An arginine with a long, positively charged side chain stands on one helix of the target, a DUF982 domain-containing protein from Rhizobium. The site around it spans two helices and nearby loops, and the binder is a nanobody. All structures and binding effects described here come from computation, not measurement.

Target sequence: MSLRDCGQGVDVMQHSHGVWSSWVTVVFEHDNVRTLASPREALDVLQGEWPRPGGPRHRNAVNACRGALDKTTPLAIARASFLSACGEAGMACAVTAACPPHPVSITIP

Starting nanobody: DVQLVESGGGSVQAGGSLRLSCAASGRIDDDAIFAWFRQAPGKEREFVVAIVPADGIPSYADSVKGRFTISVDNAKDTVYLQMNSLKPEDTAVYYCAAVKNNPETGRFYFYWGLGTQVTVSS

Predicted structure:
Amino acid sequence: MSLRDCGQGVDVMQHSHGVWSSWVTVVFEHDNVRTLASPREALDVLQGEWPRPGGPRHRNAVNACRGALDKTTPLAIARASFLSACGEAGMACAVTAACPPHPVSITIP
Amino acid sequence: DVQLVESGGGSVQAGGSLRLSCAASGRIDDDAIFAWFRQAPGKEREFVVAIVPADGIPSYADSVKGRFTISVDNAKDTVYLQMNSLKPEDTAVYYCAAVKNNPETGRFYFYWGLGTQVTVSS
């Protein structure tokens, strides 16, 4: 089942592992830029080659993203934990628009 | 344990501003997440904003972005919510929350304040 994507407010995406309403763009080493839409994608990078693994914010982000997948932690808390882990690792990151560029333009703070 | 005390709620006309404070006491880890939630009568508690003090980028609900700003005073262990351009639909009890992970179990625990009422009249 698909959302009526791009900010149309369809609730069905809440039932498919959770997708953030605003995404996170992260700069990895060597200017490798990734945009992450969900706790699952965040968990994949946290458990992959994370620059400074094992710190308290890294561990909290892993746990928060797992909790979001299990629906025991709010999606927004998982996103906040992930952003904090990026800060701990010295990575540049930003919250960015969720919608694909066509046909909607969204400014996210 | 963490104890949270909200203040700054009140009544304001639409278009007005209020500033909420959440003073935290007890054991505060620098990786704790601070959040504001709100609950209107008869509705479920709704996320407003979260931040990890010190290094986090704030994460806002779409309904408040551009109008609400979270900030932190780490010296006082206090989190603020500046609410501008208030609308009647912002009327709710606003709750401060501290969210901590138990590293042994991996579970997140929420510590909630008692809430502060915000009423926005048209």
């Amino acid at each position: 089942m698909s959302l009526r994507d791009c900010g149309q407010g369809v609730d069905v995406m809440q039932h498919s592992h959770g997708v953030w309403s605003s995404w996170v763009t992260v700069v990895f080493e060597h200017d490798n830029v990734r945009t992450l839409a969900s706790p699952r994608e965040a968990l994949d990078v946290l458990q992959g080659e994370w620059p400074r693994p094992g710190g308290p914010r890294h561990r909290n982000a892993v746990n928060a993203c797992r909790g979001a997948l299990d629906k025991t932690t709010p999606l927004a808390i998982a996103r906040a934990s992930f952003l904090s882990a990026c800060g701990e690792a010295g990575m540049a990151c930003a919250v960015t628009a969720a919608c694909p560029p066509h046909p909607v333009s969204i400014t996210i703070p | 344990d963490v104890q949270l005390v909200e203040s700054g709620g009140g009544s304001v006309q639409a278009g007005g501003s209020l500033r909420l404070s959440c003073a935290a006491s007890g054991r505060i880890d620098d990786d704790a997440i601070f959040a504001w939630f709100r609950q209107a009568p008869g509705k479920e508690r709704e996320f407003v904003v979260a931040i990890v003090p010190a290094d986090g980028i704030p994460s806002y609900a779409d309904s408040v972005k551009g109008r609400f700003t979270i900030s932190v005073d780490n010296a006082k262990d206090t989190v603020y919510l500046q609410m501008n351009s208030l609308k009647p639909e912002d009327t709710a009890v606003y709750y401060c929350a501290a969210v901590k992970n138990n590293p042994e179990t991996g579970r997140f625990y929420f510590y909630w304040g008692l809430g502060t009422q915000v009423t926005v009249s048209s």

Residues are numbered sequentially along each chain, without an antibody numbering scheme. Initially, binder Asp30 and Asp55 form salt bridges with that arginine, target Arg57, while binder Ile33 and Val99 rest against target Ile77. Each candidate is compared with its parent, the best design so far.

## Candidate 1

Val52 to Ala with Phe108 to Leu is predicted to associate far more readily than the starting design, and becomes the parent. In CDR2, Ala52 preserves the contact with target Ser84; in CDR3, Leu108 retains target Ala64 but gives up Asn63. Binder Asp31 gains contacts with target Pro56 and Asn60, and Ile33 shifts from target Ile77 to Ala80. Smaller side chains may seat the loops better, though neither substitution can be credited alone.

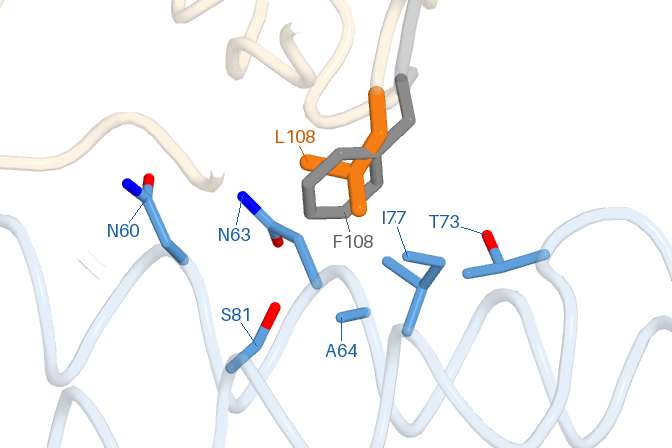
Phe108 to Leu near target Asn63 and Ala64, with the old side chain gray, the new one orange and target residues blue. Here and below, any dashes link polar atoms that lie close in one sampled model; a bond that most other predictions lack is treated as absent in the text.

## Candidate 2

Leu108 to Tyr is dropped, with much poorer predicted binding. Leucine lies against target Ala64, whereas the tyrosine variant cannot be placed reliably. A rigid ring with a polar hydroxyl may fit this spot badly.

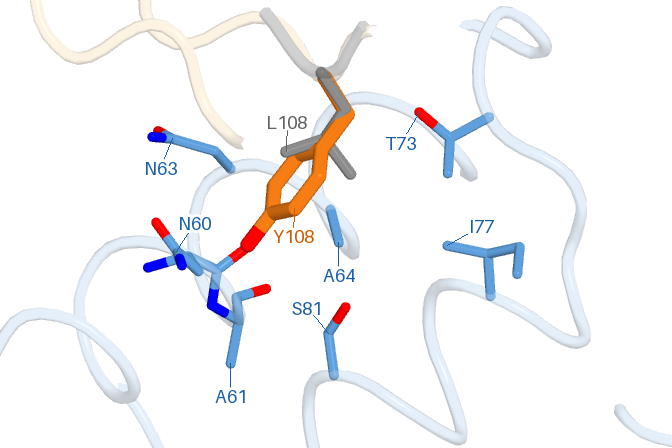
Leu108 to Tyr, laid onto the parent's pose, near target Asn60, Asn63 and Ala64.

## Candidate 3

Gly106 to Tyr is computed to reduce affinity. Both residues only graze target Asn63, and binder Asn101 loses its hydrogen bond to target Asn60, although Ile57 regains a contact with target Leu83. Glycine's flexibility may help shape CDR3.

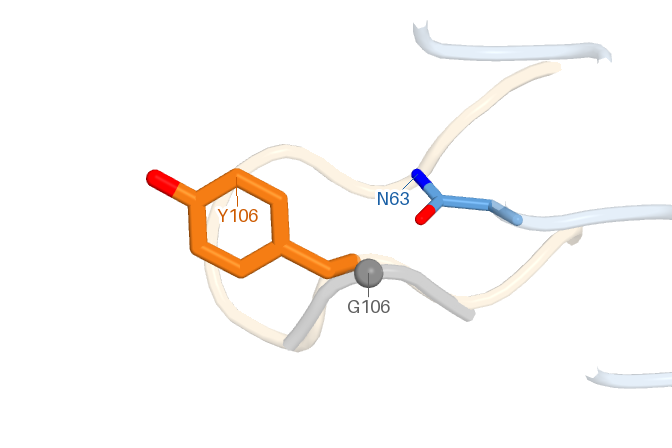
Gly106 to Tyr beside target Asn63.

## Candidate 4

With Ala54 to Ile, modelled engagement of the target strengthens, and the substitution is carried forward. Alanine scarcely reaches target Arg57, but the isoleucine variant forms a backbone hydrogen bond with it. The branched side chain may steady CDR2 in a suitable position.

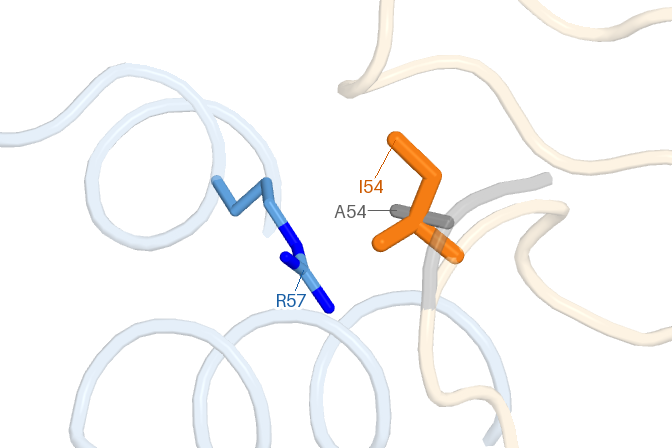
Ala54 to Ile beside target Arg57.

## Candidate 5

Ile28 to Thr with Ile33 to Leu is predicted to associate less readily than the parent. Position 28 has no lasting target contact either way, and Leu33 lies on target Ala80 and Ser81, as isoleucine does. Binder Ser59 trades packing against target Arg79 for a hydrogen bond, and Tyr60 adds another. These contacts do not explain the decline.

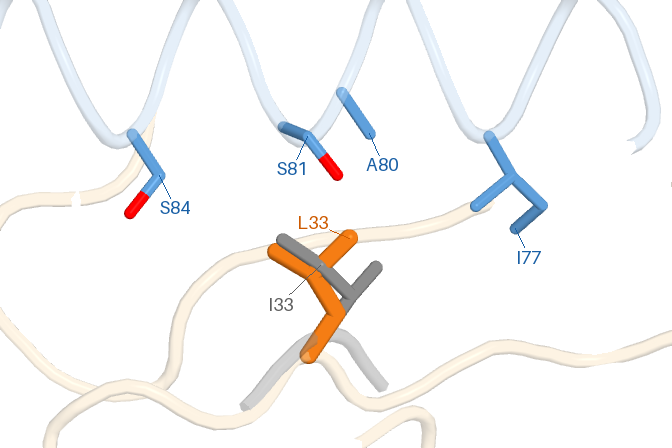
Ile33 to Leu near target Ile77, Ala80 and Ser81.

## Candidate 6

Ala35 to Ser is set aside, as it is expected to bind worse. Either residue makes only marginal contact with target Ile77. A hydroxyl may be unwelcome in these nonpolar surroundings, but no contact change confirms this.

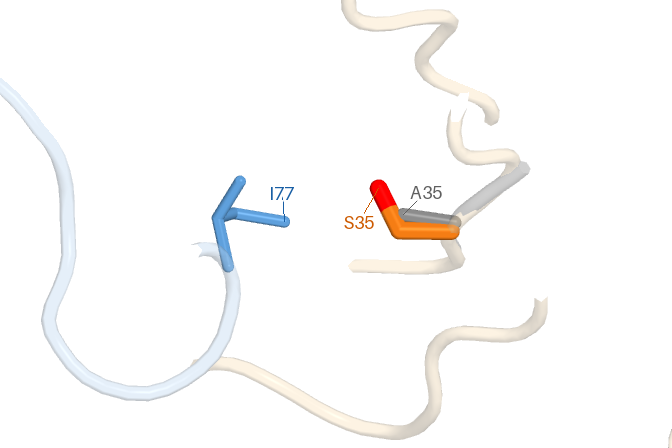
Ala35 to Ser beside target Ile77.

## Candidate 7

Ile33 to Leu with Pro53 to Arg sharply reduces computed affinity. Leu33 again covers target Ala80 and Ser81, and neither residue at 53 holds a target contact, yet binder Asp31 stops packing against target Asn60. Removing the rigid proline may disturb CDR2 and neighbouring CDR1.

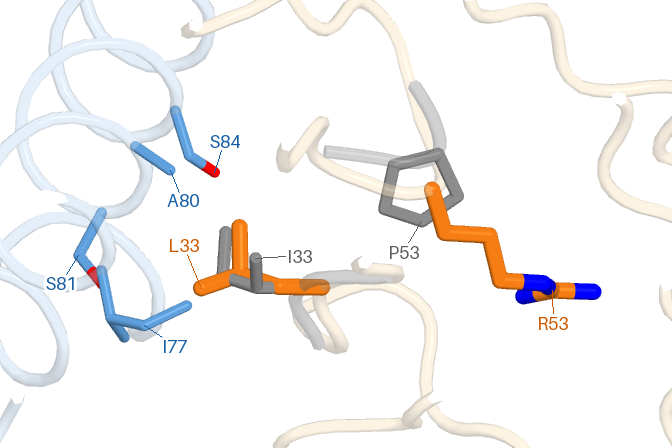
The Ile33 to Leu and Pro53 to Arg variant, with target Ala80, Ser81 and Ser84.

## Candidate 8

With Ser59 to Asp and Leu108 to Arg, predicted engagement wanes severely. The parent's residues lie against target Arg79 and Ala64 respectively, but the variant has no dependable binding mode. Aspartate might complement Arg79, while arginine puts a charge at a nonpolar contact; their effects cannot be separated.

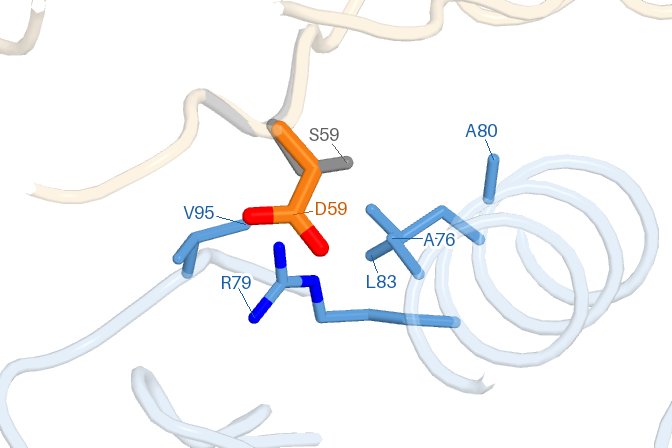
Ser59 to Asp, laid onto the parent's pose, near target Ala76, Arg79 and Leu83.

## Candidate 9

Pro53 to Arg with Pro58 to Ala is predicted to associate far less readily. Position 53 remains out of contact, and position 58 loses its faint touch on target Val95. Despite gains elsewhere, binder Asp31 loses packing on target Pro56 and Asn60 and a hydrogen bond to the latter. Arg53, shared with candidate 7, is the likelier cause.

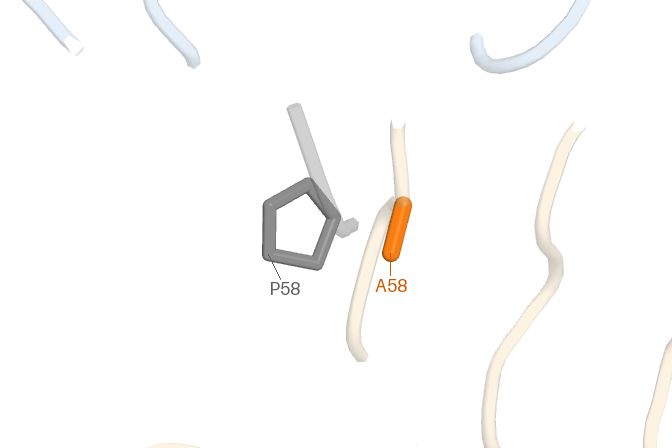
Pro58 to Ala, with no target residue near enough to draw.

## Candidate 10

Ile33 to Thr with Ile57 to Val is discarded for much weaker modelled binding. In the parent, Ile33 meets target Ala80 and Ser81, and Ile57 meets target Cys93; the variant's placement is uncertain. Both substitutions remove hydrophobic surface, which may leave too little to hold this face.

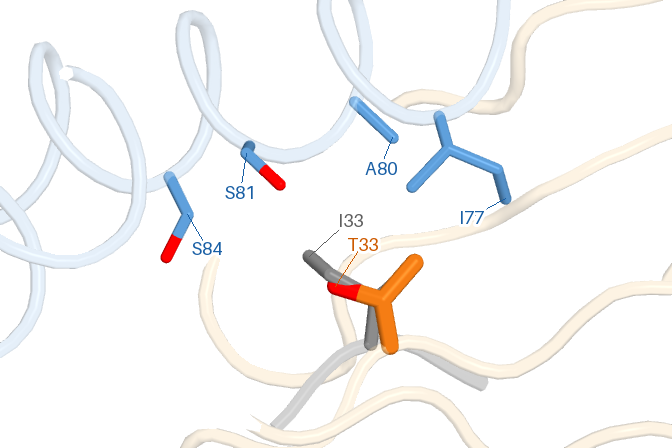
Ile33 to Thr near target Ile77, Ala80 and Ser81.

## Candidate 11

Ser59 to Trp with Val99 to Ser greatly lowers computed affinity. No credible complex emerges to replace the contacts of Ser59 with target Arg79 and Val99 with target Ile77. Tryptophan may crowd the helix, serine may deprive Ile77 of a nonpolar partner, or both.

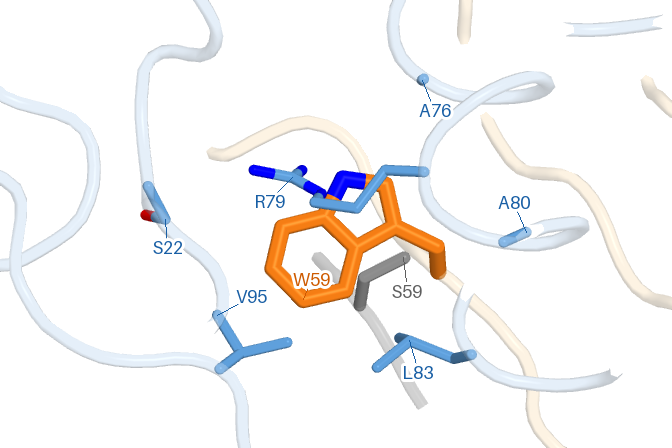
Ser59 to Trp near target Ala76, Arg79, Ala80 and Leu83.

## Candidate 12

With Ile33 to Leu alone, predicted engagement is essentially unchanged, and the parent stays. Leucine keeps target Ala80 and Ser81, with the same Arg79 hydrogen bonds as in candidate 5. Either isomer seems to suit this patch, which points to Thr28 and Arg53 as the liabilities in candidates 5 and 7.

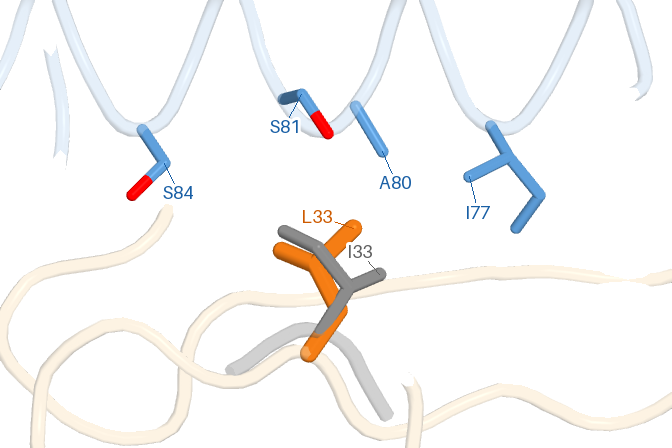
Ile33 to Leu beside target Ala80, Ser81 and Ser84.

## Candidate 13

Ile33 to Leu with Pro58 to Ala is predicted to associate more readily, and becomes the parent. Leu33 retains target Ala80 and Ser81, while Ala58 withdraws from target Val95. Binder Asp55 gains a salt bridge to target Arg57, Phe47 reaches target Ile77, and the Tyr60 backbone bonds to target Arg79. Binder Ala52 and Ile57 lose contacts, and Ile54 loses its hydrogen bond. Since Leu33 alone is neutral, Ala58 appears to supply the gain in this background, perhaps by letting CDR2 resettle.

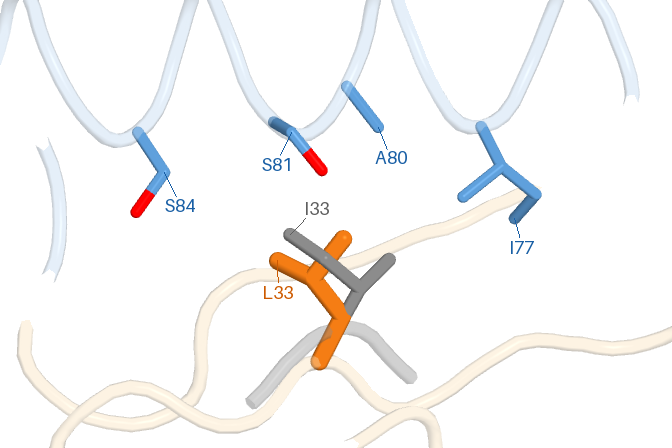
Ile33 to Leu with target Ile77, Ala80, Ser81 and Ser84.

## Candidate 14

Ile28 to Thr with Pro53 to Arg is dropped, with far worse expected binding. Neither position steadily contacts the target before or after, but binder Asp31 loses both hydrogen bonding and packing with target Asn60. This again suggests an indirect effect on loop shape.

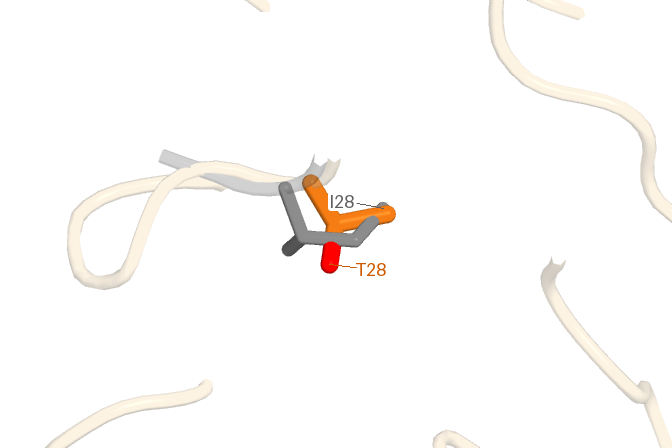
Ile28 to Thr, with no target residue within drawing distance.

## Candidate 15

Glu104 to Gly is affinity-reducing in the prediction. Neither residue has a persistent target contact. Binder Arg107 gains target Arg66, but target Asn60 loses its packing with Asp31 and its hydrogen bond with Asn101. Glycine may loosen CDR3 here.

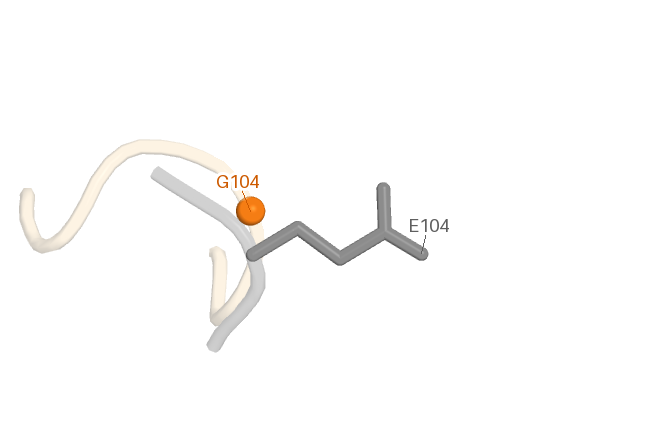
Glu104 to Gly, with no target residue close enough to show.

## Candidate 16

With Asp55 to Glu and Leu108 to Tyr, modelled engagement falls steeply. The parent's salt bridge to target Arg57 and packing on target Ala64 give way to an uncertain pose. Tyr108 does similar damage alone in candidate 2, so the longer acid cannot be judged.

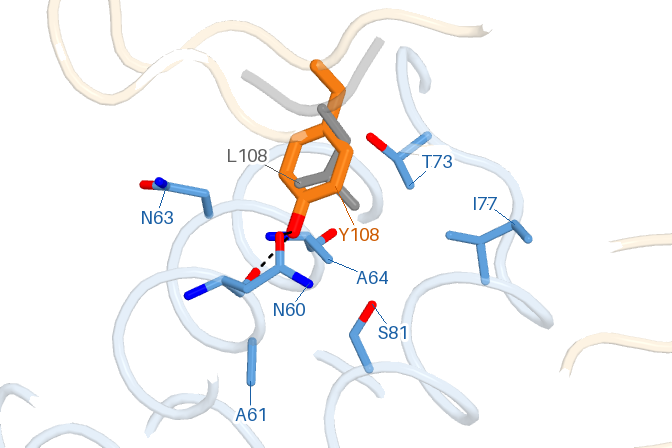
Leu108 to Tyr near target Asn60, Asn63 and Ala64.

## Candidate 17

Leu33 to Tyr with Ala58 to Ile is predicted to associate far less readily, and yields no trustworthy complex. In the parent, Leu33 fits against target Ala80 and Ser81, while Ala58 has no steady contact. The ring may be too large for this patch, though Ile58 could also contribute.

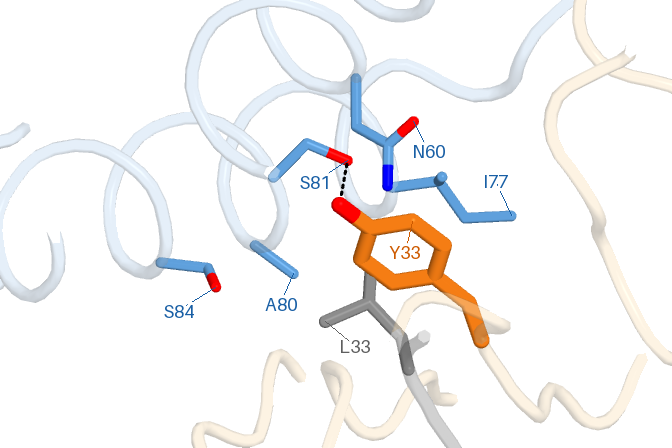
Leu33 to Tyr near target Ile77, Ala80 and Ser81.

## What the predictions favor

Candidate 13 is the best design overall, with a confidently modelled interface and far better predicted binding than the start. It carries Leu33, Ala52, Ile54, Ala58 and Leu108.

Final nanobody: DVQLVESGGGSVQAGGSLRLSCAASGRIDDDALFAWFRQAPGKEREFVVAIAPIDGIASYADSVKGRFTISVDNAKDTVYLQMNSLKPEDTAVYYCAAVKNNPETGRLYFYWGLGTQVTVSS

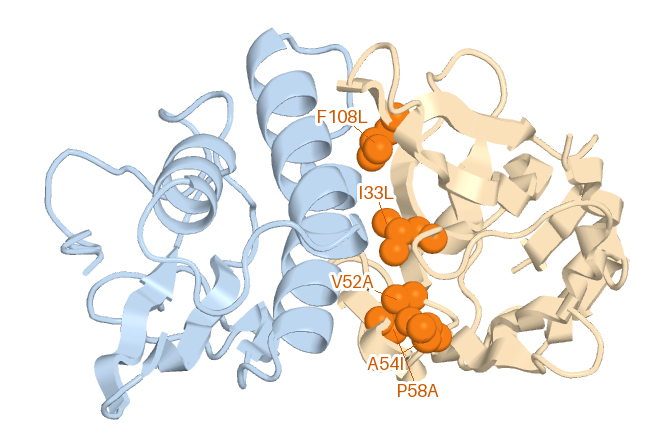
The final complex, with the target pale blue, the binder pale orange and side chains that differ from the start as orange spheres.

The predictions favor a nonpolar core of moderately sized side chains: leucine or isoleucine at binder position 33 against target Ala80 and Ser81, leucine at 108 against target Ala64, and isoleucine at 57 against target Leu83. Binder Phe37, Phe47, Val99 and Phe110 surround target Ile77.

Polar partners complete the interface. Target Arg57 receives a salt bridge from binder Asp55 and packing from Ile54, and target Arg79 bonds to the binder's Tyr60 backbone. Target Asn60 forms hydrogen bonds with binder Asp31 and Asn101, and losing contacts there repeatedly accompanies weaker predicted binding.

Tyrosine at binder positions 106 or 108, serine at 35 and glycine at 104 are each disfavored. Evidence from paired substitutions also argues against Thr28 and Arg53 and, less firmly, against polar or bulky residues at 33, 59 and 99. The predictions favor keeping Pro53 but replacing Pro58 with alanine alongside Leu33, which suggests that this target needs well-shaped loops as well as matching side chains.